The target is a maturase from Brevibacillus, or possibly one domain of it. The binding site combines a helix near the start of the chain with a set of strands and a short loop, where charged side chains lie beside hydrophobic ones.

Target sequence: MERDGQAAKGEQELLRLYILFGLLFRAVMADWERMRQVPLKLSYHWLFEELSRWAERQHHRLRRHLRQRGCVLLSARREQGVYVVQYRLRGYVREAVYFIEVLRAECQELVRLWIMQQHVLRQDPGAMGPERHARQIGREEEGEKAT

The binder is an antibody Fv, numbered sequentially along each chain. Residues marked heavy or light are the binder's; all others are the target's.

Starting design: VH: QVQLQQSDAELVKPGASVKISCKASGYTFTNDEMHWVKQKPEQGLEWIGYILPEVDYTKYNEKFKGKATLTADKSSSTAYMQLNSLTSEDSAVYFCKMLDFDYWGQGTTLTVSS VL: DIVMTQSQKFMSTSLGNRVSVTCKASQNINKYVAWFQQKPGQSPKTLIYSASTRFSGVPDRFTGSGSGTDFTLTINNVQSEDLAEYFCQQGSTIPWTFGGGTKLEIK

The two are predicted to dock like this:
Amino acid sequence: MERDGQAAKGEQELLRLYILFGLLFRAVMADWERMRQVPLKLSYHWLFEELSRWAERQHHRLRRHLRQRGCVLLSARREQGVYVVQYRLRGYVREAVYFIEVLRAECQELVRLWIMQQHVLRQDPGAMGPERHARQIGREEEGEKAT
Amino acid sequence: QVQLQQSDAELVKPGASVKISCKASGYTFTNDEMHWVKQKPEQGLEWIGYILPEVDYTKYNEKFKGKATLTADKSSSTAYMQLNSLTSEDSAVYFCKMLDFDYWGQGTTLTVSS
Amino acid sequence: DIVMTQSQKFMSTSLGNRVSVTCKASQNINKYVAWFQQKPGQSPKTLIYSASTRFSGVPDRFTGSGSGTDFTLTINNVQSEDLAEYFCQQGSTIPWTFGGGTKLEIK
């Protein structure tokens, strides 16, 4: 029963990562649509397709983990300079608030880490799965084993 | 060990203002909500609001807008609640609380007396 | 605002008995209620959240039940240290509101 206090720290970070991968997926899809409208010399479909699939898989995985811990996102909205997320945890409706500029920078860092992950997979395909790598980007302890 | 230490009891006159502090120790005071709760002897508990110190974001119970102002100092890990235009109805014990860890301050008794 | 009503302000019981503290919400709040214990001269402590889930370290003689508008905290095998005031709180809608409290006396 030690999980209540420690789980709250883990749940906050899982929520943050869930938000990030959702935003990343939507950003990648939007950028892909824009690039389709421009005549380009090279095809980038592989890049957007693989990156968007990865982001979507992480987003769904994190949603499942949050639900298993009783953490459910209810709504999200932008306010001047911040992204406000309403969620429920342990029976309380609560809000998480993030600087938009920080979220954007972290999404960009996720792309960089995804690229590095592709390099590792070429050298050692079993070394790190996308899901484990995403958790390391968040710098959170492994709470998933306990569920 | 996380501890929440509140400032000492206050005796003040009607119309004055007071600032109650809540210092968190044994914990990094960054991304967690700090809640404030009022308790009057015969009327129970009321939720005042919270602050998210990392982003300086506050949420108030509508009853306390204009009465209470929540601030925080991240460098000292201290949250503050200022109460303005005090009346006898503001006499109570005030608690700070971290919601997820069920850590409560020891309470600060405010007495408003003419 | 959602009104949380604890109709009994005082209850008296004997050691070893079973006692039930009730709380009624003015509207449907699903299971989004918490229960607190406050001993004389102390800060409140969480017993139950989400209607029926015990908080870490809470003895299993404390159980919570109910959903919708009617909620119950049951204390089995009442001990002398259970002398306290008990509050419900709804977490469904801001502002989070408390019941008026029920003081339990041990005879």

Every structure and binding outcome here is computed, not measured. Each variant is built on, and compared with, the working design, meaning the best one so far.

## Variant 1

How would you characterise the binding outcome of heavy Asp32Leu/Leu99Ile with light Ser92Tyr?

Result: Predicted binding improves, and this becomes the working design. In CDR-H1, heavy Asp32 has no steady contact, whereas leucine packs against Gln12. Heavy Ile99 keeps Arg94 but loses Tyr92, and light Tyr92 retains the backbone hydrogen bond to Arg88. The new helix contact may help, though no swap is tested alone.

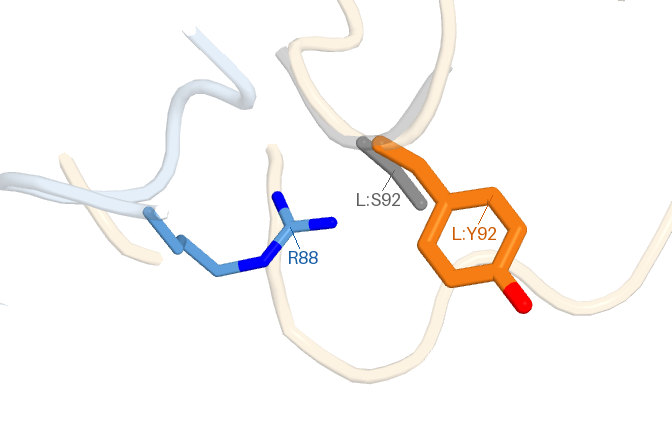
Light Ser92Tyr beside Arg88, with the old side chain gray, the new one orange and target residues blue. In every panel, a dashed line is a polar contact in that particular model; the description keeps to bonds found in a majority of the models.

## Variant 2

Your budget covers only variants that improve binding. Does heavy Leu52Pro with light Gly91Asp qualify?

Result: No; predicted binding falls sharply, and no reliable pose emerges. Heavy Leu52 normally rests on Val97, while the backbone of light Gly91 bonds to Arg88 and Val93. Proline could distort CDR-H2, or aspartate could force a charge into the close fit at CDR-L3.

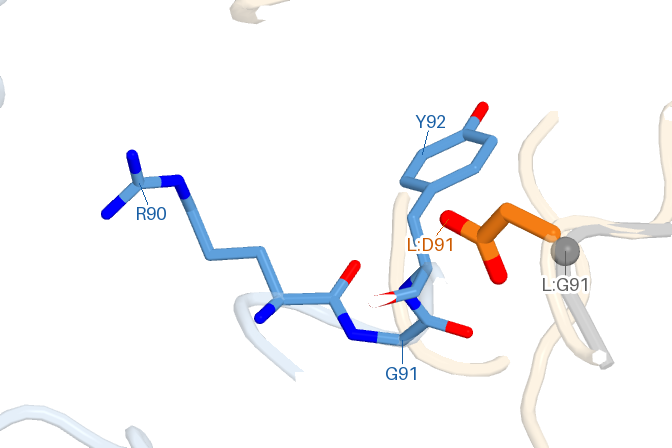
Light Gly91Asp, overlaid on the earlier pose, near Arg90, Gly91 and Tyr92.

## Variant 3

A quick check on heavy Leu52Tyr/Val55Thr: gain, loss or wash?

Result: A predicted gain, and both swaps join the working design. Heavy Tyr52 covers Ala96 as well as Val97. Heavy Thr55 keeps valine's packing on Val97, Tyr98 and Phe99, adds Val82, and hydrogen-bonds to the Val97 backbone. Nearby, heavy Tyr50 gains Glu95, heavy Tyr57 gains Glu79 and heavy Glu54 pairs with Arg16, although heavy Glu33 loses its bond to the Glu95 backbone. A broad ring and a small hydroxyl-bearing side chain appear to suit this strand, which offers both hydrophobic surface and exposed backbone.

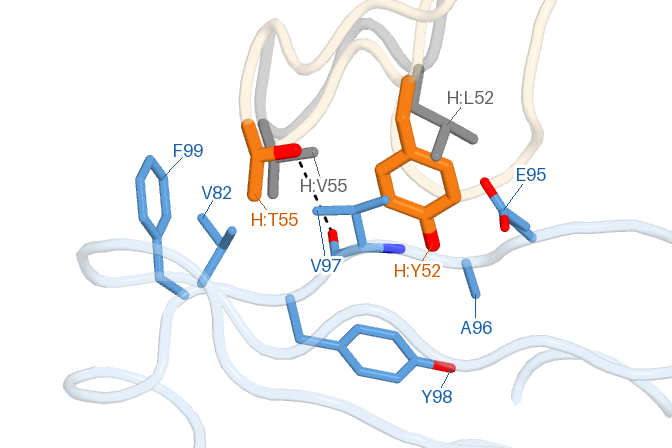
Heavy Leu52Tyr/Val55Thr with Val82 and the stretch from Glu95 to Phe99.

## Variant 4

What consequence does heavy Tyr52Leu/Glu54Tyr/Asp100Ile with light Ser50Glu have for binding?

Result: Modelled binding weakens. Heavy Ile100 packs on Ala8 and Arg94 but cannot replace aspartate's salt bridges to Arg90 and Arg94. Heavy Tyr54 gives up the Arg16 salt bridge, heavy Leu52 loses Ala96, and heavy Thr55 loses its hydrogen bond. Light Glu50 adds packing on Arg90 and Gly91, apparently too little to compensate.

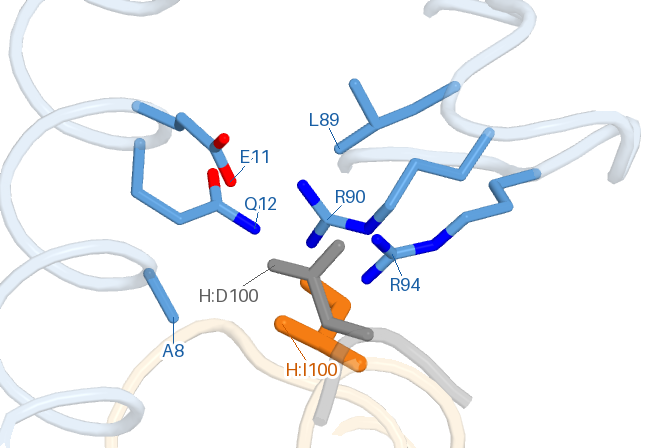
Heavy Asp100Ile among Ala8, Glu11, Arg90 and Arg94.

## Variant 5

What happens to binding with heavy Thr28Ser/Leu32Lys/Thr55Ala/Tyr103His?

Result: Very little changes in the prediction, so the working design stays. Heavy Lys32 packs on Gln12 as leucine does, and heavy 28 and 103 have little contact to lose. Heavy Ala55 sheds Val82, Tyr98 and the Val97 hydrogen bond. New bonds from heavy Glu33 to the Glu95 backbone and heavy Asp100 to Gln12 may offset that.

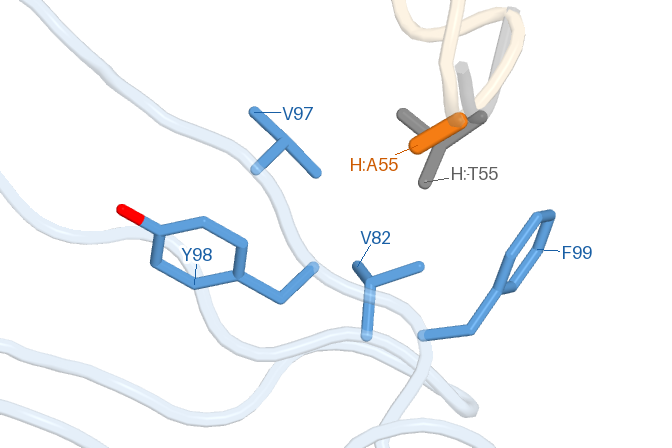
Heavy Thr55Ala beside Val82, Val97, Tyr98 and Phe99.

## Variant 6

How would you describe the outcome of heavy Glu54Leu with light Phe55Tyr/Gly91Ala?

Result: Predicted binding is about unchanged, and the swaps are not kept. Light Ala91 preserves glycine's backbone bonds and adds packing on Tyr92, while the new hydroxyl of light Tyr55 bonds to Asp4. Against that, heavy Leu54 forfeits the Arg16 salt bridge, and light Trp96 loses its hydrogen bond to the Val93 backbone. Gains and losses seem to cancel.

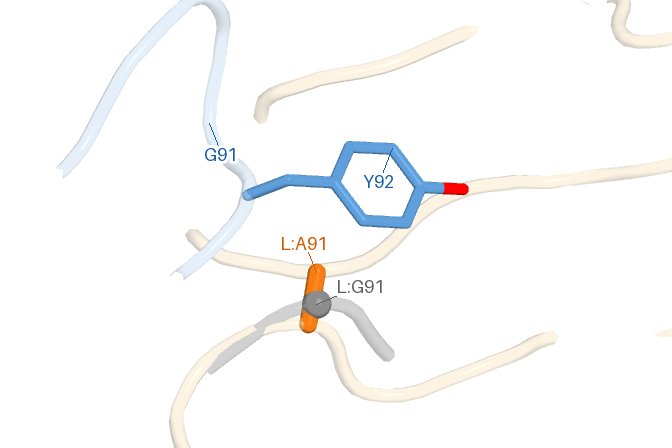
Light Gly91Ala next to the target's Gly91 and Tyr92.

## Variant 7

If only improvements are worth making, does heavy Glu54Leu with light Gly91Ala qualify?

Result: No; computed binding is flat. Light Ala91 again packs on Tyr92, the Arg16 salt bridge goes, and light Trp96 loses its Val93 bond. Comparison with variant 6 suggests that light Phe55Tyr adds little here, despite its hydrogen bond.

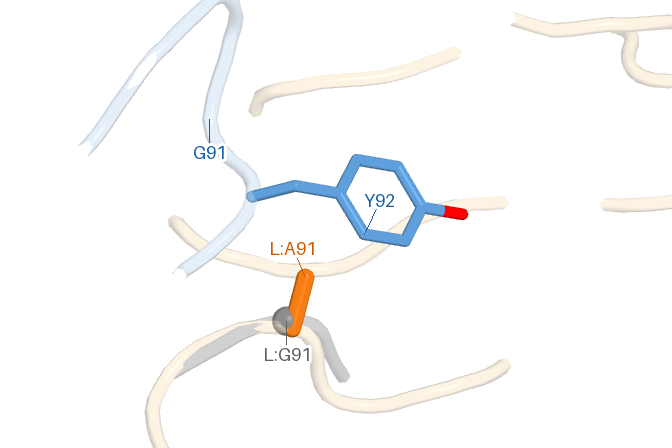
Light Gly91Ala with the target's Gly91 and Tyr92.

## Variant 8

Is heavy Tyr57Leu with light Tyr32Arg a gain, a loss or a wash?

Result: A large predicted loss, with no dependable pose. In the working design, heavy Tyr57 bonds to Glu79 and lies across Val82, Val84 and Val97, while light Tyr32 packs on Arg88 and Gly91. Leucine offers neither ring nor hydroxyl, and arginine would bring a like charge toward Arg88. Either could be responsible.

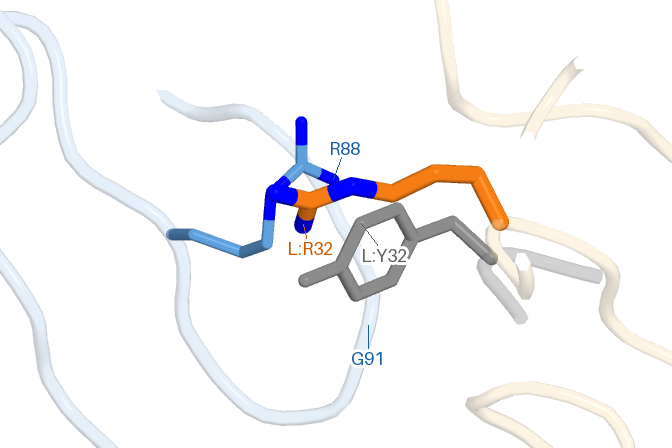
Light Tyr32Arg, overlaid on the earlier pose, beside Arg88 and Gly91.

## Variant 9

How does heavy Asp100Val with light Tyr32Arg/Gly91Glu/Tyr92His affect binding?

Result: Predicted binding becomes much weaker, and the pose is uncertain. Valine cannot form the two salt bridges of heavy Asp100. The light-chain swaps alter three residues that contact Arg88, including putting a long acid at the snug position 91. With so many plausible causes, none can be singled out.

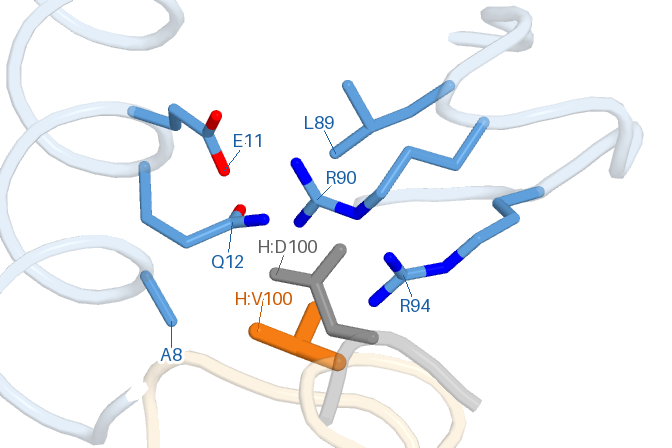
Heavy Asp100Val, overlaid on the earlier pose, near Ala8, Glu11, Arg90 and Arg94.

## Variant 10

What happens if we go with heavy Tyr57Lys and light Tyr32Asp?

Result: Modelled binding gets far weaker, and the pose shifts. Heavy Lys57 keeps only Val97, losing Glu79, Val82 and Val84. Light Asp32 does form a salt bridge with Arg88, but heavy Leu32 leaves Gln12 and heavy Tyr50 leaves Glu95. Matching a nearby charge seems a poor substitute for the packing of these two rings.

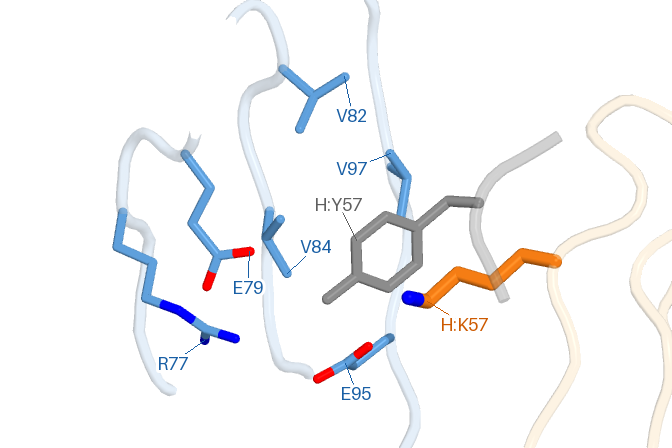
Heavy Tyr57Lys among Arg77, Glu79, Val82, Val84 and Val97.

## Variant 11

How would you characterise the effect of light Thr53Asn/Thr93Asn?

Result: Predicted binding is essentially unchanged, and neither swap is kept. Light 53 has no steady contact with either side chain, and light 93 only grazes Val93. Exchanging small polar residues at the rim probably gives the target little to respond to.

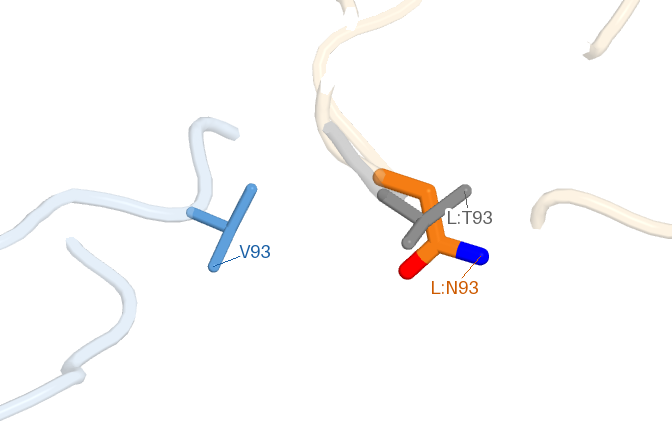
Light Thr93Asn near Val93.

## Variant 12

Would heavy Tyr52Trp/Tyr57Phe with light Gly91Asn earn a place in a budget reserved for improvements?

Result: No; predicted binding goes down. Heavy Trp52 covers the same residues as tyrosine, while heavy Phe57 keeps its packing but lacks the hydroxyl that bonds to Glu79. Light Asn91 retains the backbone bonds and presses on Gly91 and Tyr92, yet light Ala34 loses Tyr92. The Arg16 salt bridge and the heavy Thr55 hydrogen bond also go, hinting that extra bulk displaces neighbours.

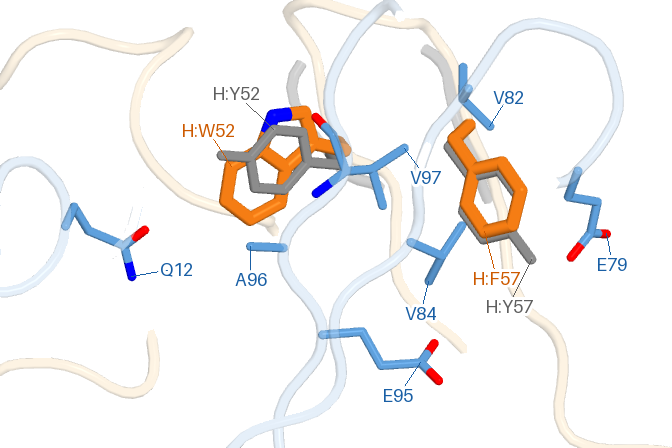
Heavy Tyr52Trp/Tyr57Phe with Glu79, Val82, Val84, Ala96 and Val97.

## Variant 13

Gain, loss or wash for heavy Glu54Leu with light Phe55Tyr/Gly91Ala/Trp96Leu?

Result: A predicted gain, and all four swaps enter the working design. This is variant 6 plus light Trp96Leu, so that swap makes the difference in this background. Lost contacts alone would suggest otherwise: tryptophan packs on Tyr92 and Val93 and bonds to the Val93 backbone, whereas leucine merely brushes Val93. However, light Ala91 packs on Tyr92, heavy Phe101 gains Arg90 and heavy Tyr103 bonds to Asp4. Perhaps the smaller side chain makes room for the alanine and lets CDR-H3 settle closer.

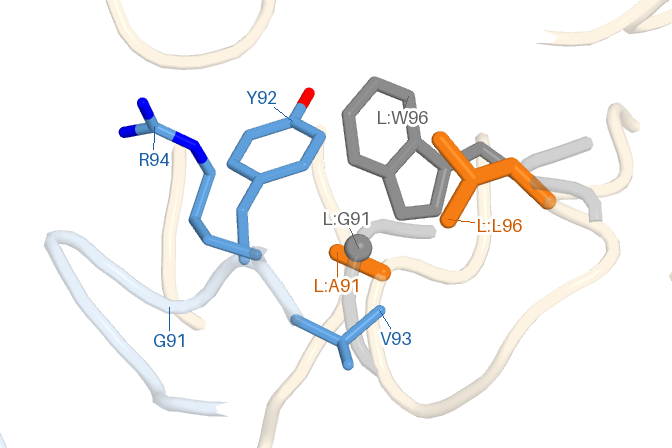
Light Gly91Ala/Trp96Leu beside the target's Gly91, Tyr92, Val93 and Arg94.

## Variant 14

What does heavy Tyr52Val/Tyr103Phe with light Thr93Ala do to binding?

Result: Computed binding becomes much weaker. Heavy Val52 loses Ala96, heavy Thr55 loses Val82 and its Val97 hydrogen bond, and heavy Asn31 moves from Gln12 to Val97 and Tyr98. Without a hydroxyl, heavy Phe103 lets go of Asp4. Light 93 remains peripheral, so the heavy-chain swaps are the likelier causes.

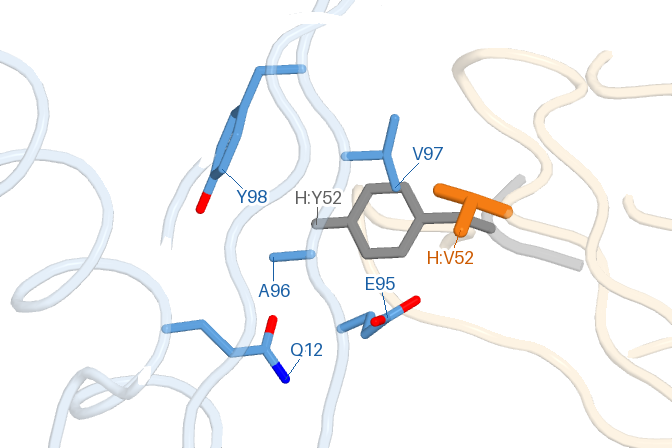
Heavy Tyr52Val near Gln12, Ala96, Val97 and Tyr98.

## Variant 15

What happens to binding with heavy Tyr52Asp/Ile99Phe?

Result: It drops steeply in the prediction, leaving no trustworthy pose. Aspartate would put a charge where heavy Tyr52 covers the nonpolar Ala96 and Val97. Phenylalanine may also be too large for the space heavy Ile99 fills against Tyr92 and Arg94.

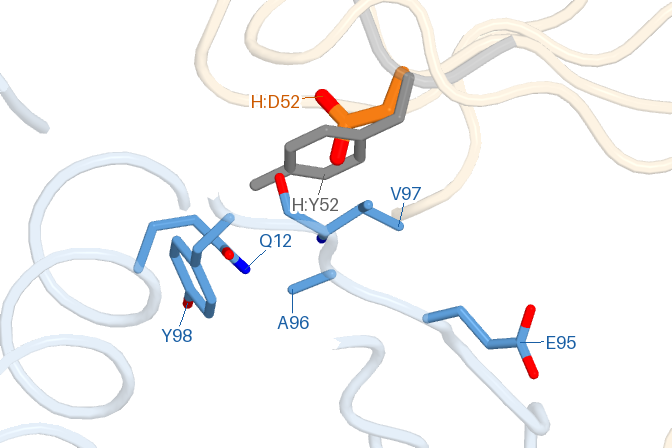
Heavy Tyr52Asp, overlaid on the earlier pose, near Glu95, Ala96 and Val97.

## Variant 16

How would you sum up the outcome of heavy Leu32Phe/Glu33Tyr/Tyr52Thr/Asp100Thr?

Result: Predicted binding is severely impaired, and no clear pose is found. Heavy Glu33 and Asp100 both pair with Arg94, and the latter also with Arg90, so removing both acids plausibly leaves these arginines without partners. The lost ring at heavy 52 and added bulk near Gln12 may contribute too.

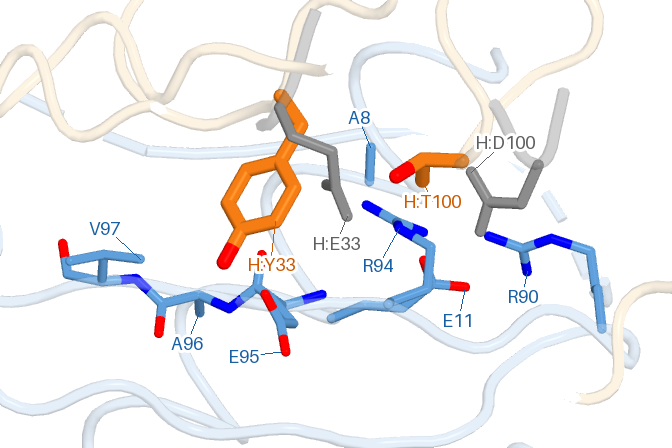
Heavy Glu33Tyr/Asp100Thr, overlaid on the earlier pose, near Arg90, Arg94 and Glu95.

## Variant 17

With funds only for better binders, does heavy Tyr52Leu with light Thr93Ser qualify?

Result: No; modelled binding declines. Light 93 still just skims Val93, which points toward heavy 52. As in variants 4 and 14, the smaller side chain loses Ala96, while heavy Thr55 loses Val82 and its Val97 hydrogen bond. The tyrosine seems to position its neighbour as well as make contacts of its own.

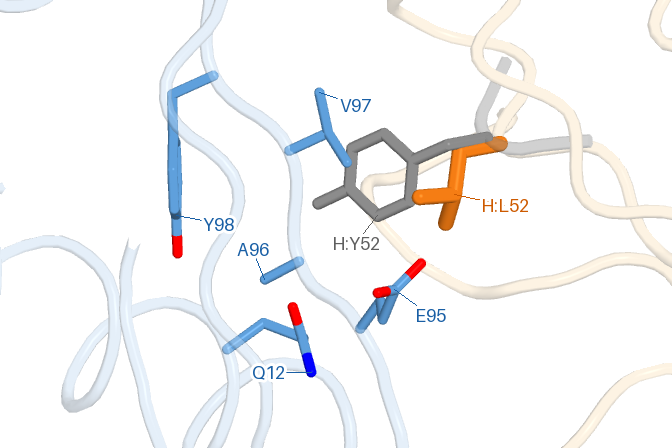
Heavy Tyr52Leu near Gln12, Ala96, Val97 and Tyr98.

## The resulting design

Variant 13 is the best overall, with a confidently modelled interface and predicted binding far better than the starting design's. It carries heavy Asp32Leu/Leu52Tyr/Glu54Leu/Val55Thr/Leu99Ile and light Phe55Tyr/Gly91Ala/Ser92Tyr/Trp96Leu.

Final design: VH: QVQLQQSDAELVKPGASVKISCKASGYTFTNLEMHWVKQKPEQGLEWIGYIYPLTDYTKYNEKFKGKATLTADKSSSTAYMQLNSLTSEDSAVYFCKMIDFDYWGQGTTLTVSS VL: DIVMTQSQKFMSTSLGNRVSVTCKASQNINKYVAWFQQKPGQSPKTLIYSASTRYSGVPDRFTGSGSGTDFTLTINNVQSEDLAEYFCQQAYTIPLTFGGGTKLEIK

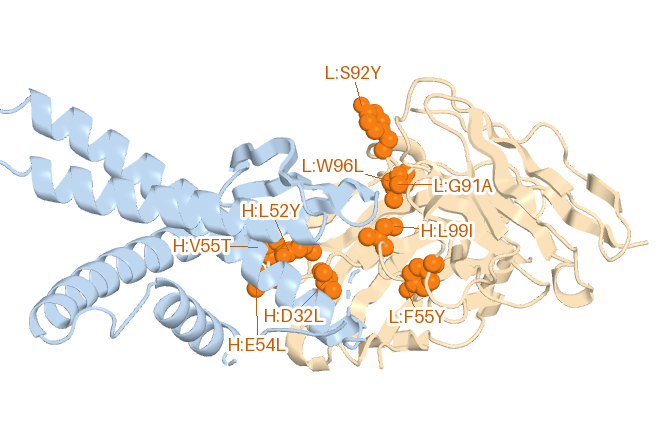
The final complex, with the target pale blue, the binder pale orange and side chains that differ from the start shown as orange spheres.

## What this target wants

Over the strand surface formed by Val82, Val84, Ala96 and Val97, the predictions favor tyrosines at heavy 52 and 57, the latter also bonding to Glu79. Threonine at heavy 55 adds a backbone bond, though a variant with alanine there holds level.

Around Arg90 and Arg94, they favor acids at heavy 33 and 100 and an aliphatic residue at heavy 99. Along Arg88 to Val93, they favor tyrosine at light 32 and a tiny residue at light 91, ideally alanine accompanied by leucine at light 96. On the helix, heavy Leu32 packs against Gln12 and heavy Tyr103 bonds to Asp4. Light 53 and 93 appear tolerant, and the Arg16 salt bridge dispensable.

The predictions argue against replacing the tyrosines at heavy 52, heavy 57 or light 32, removing the acids that face the arginines, and putting anything larger than alanine at light 91. Because these swaps come in groups, the evidence for any one position remains an inference.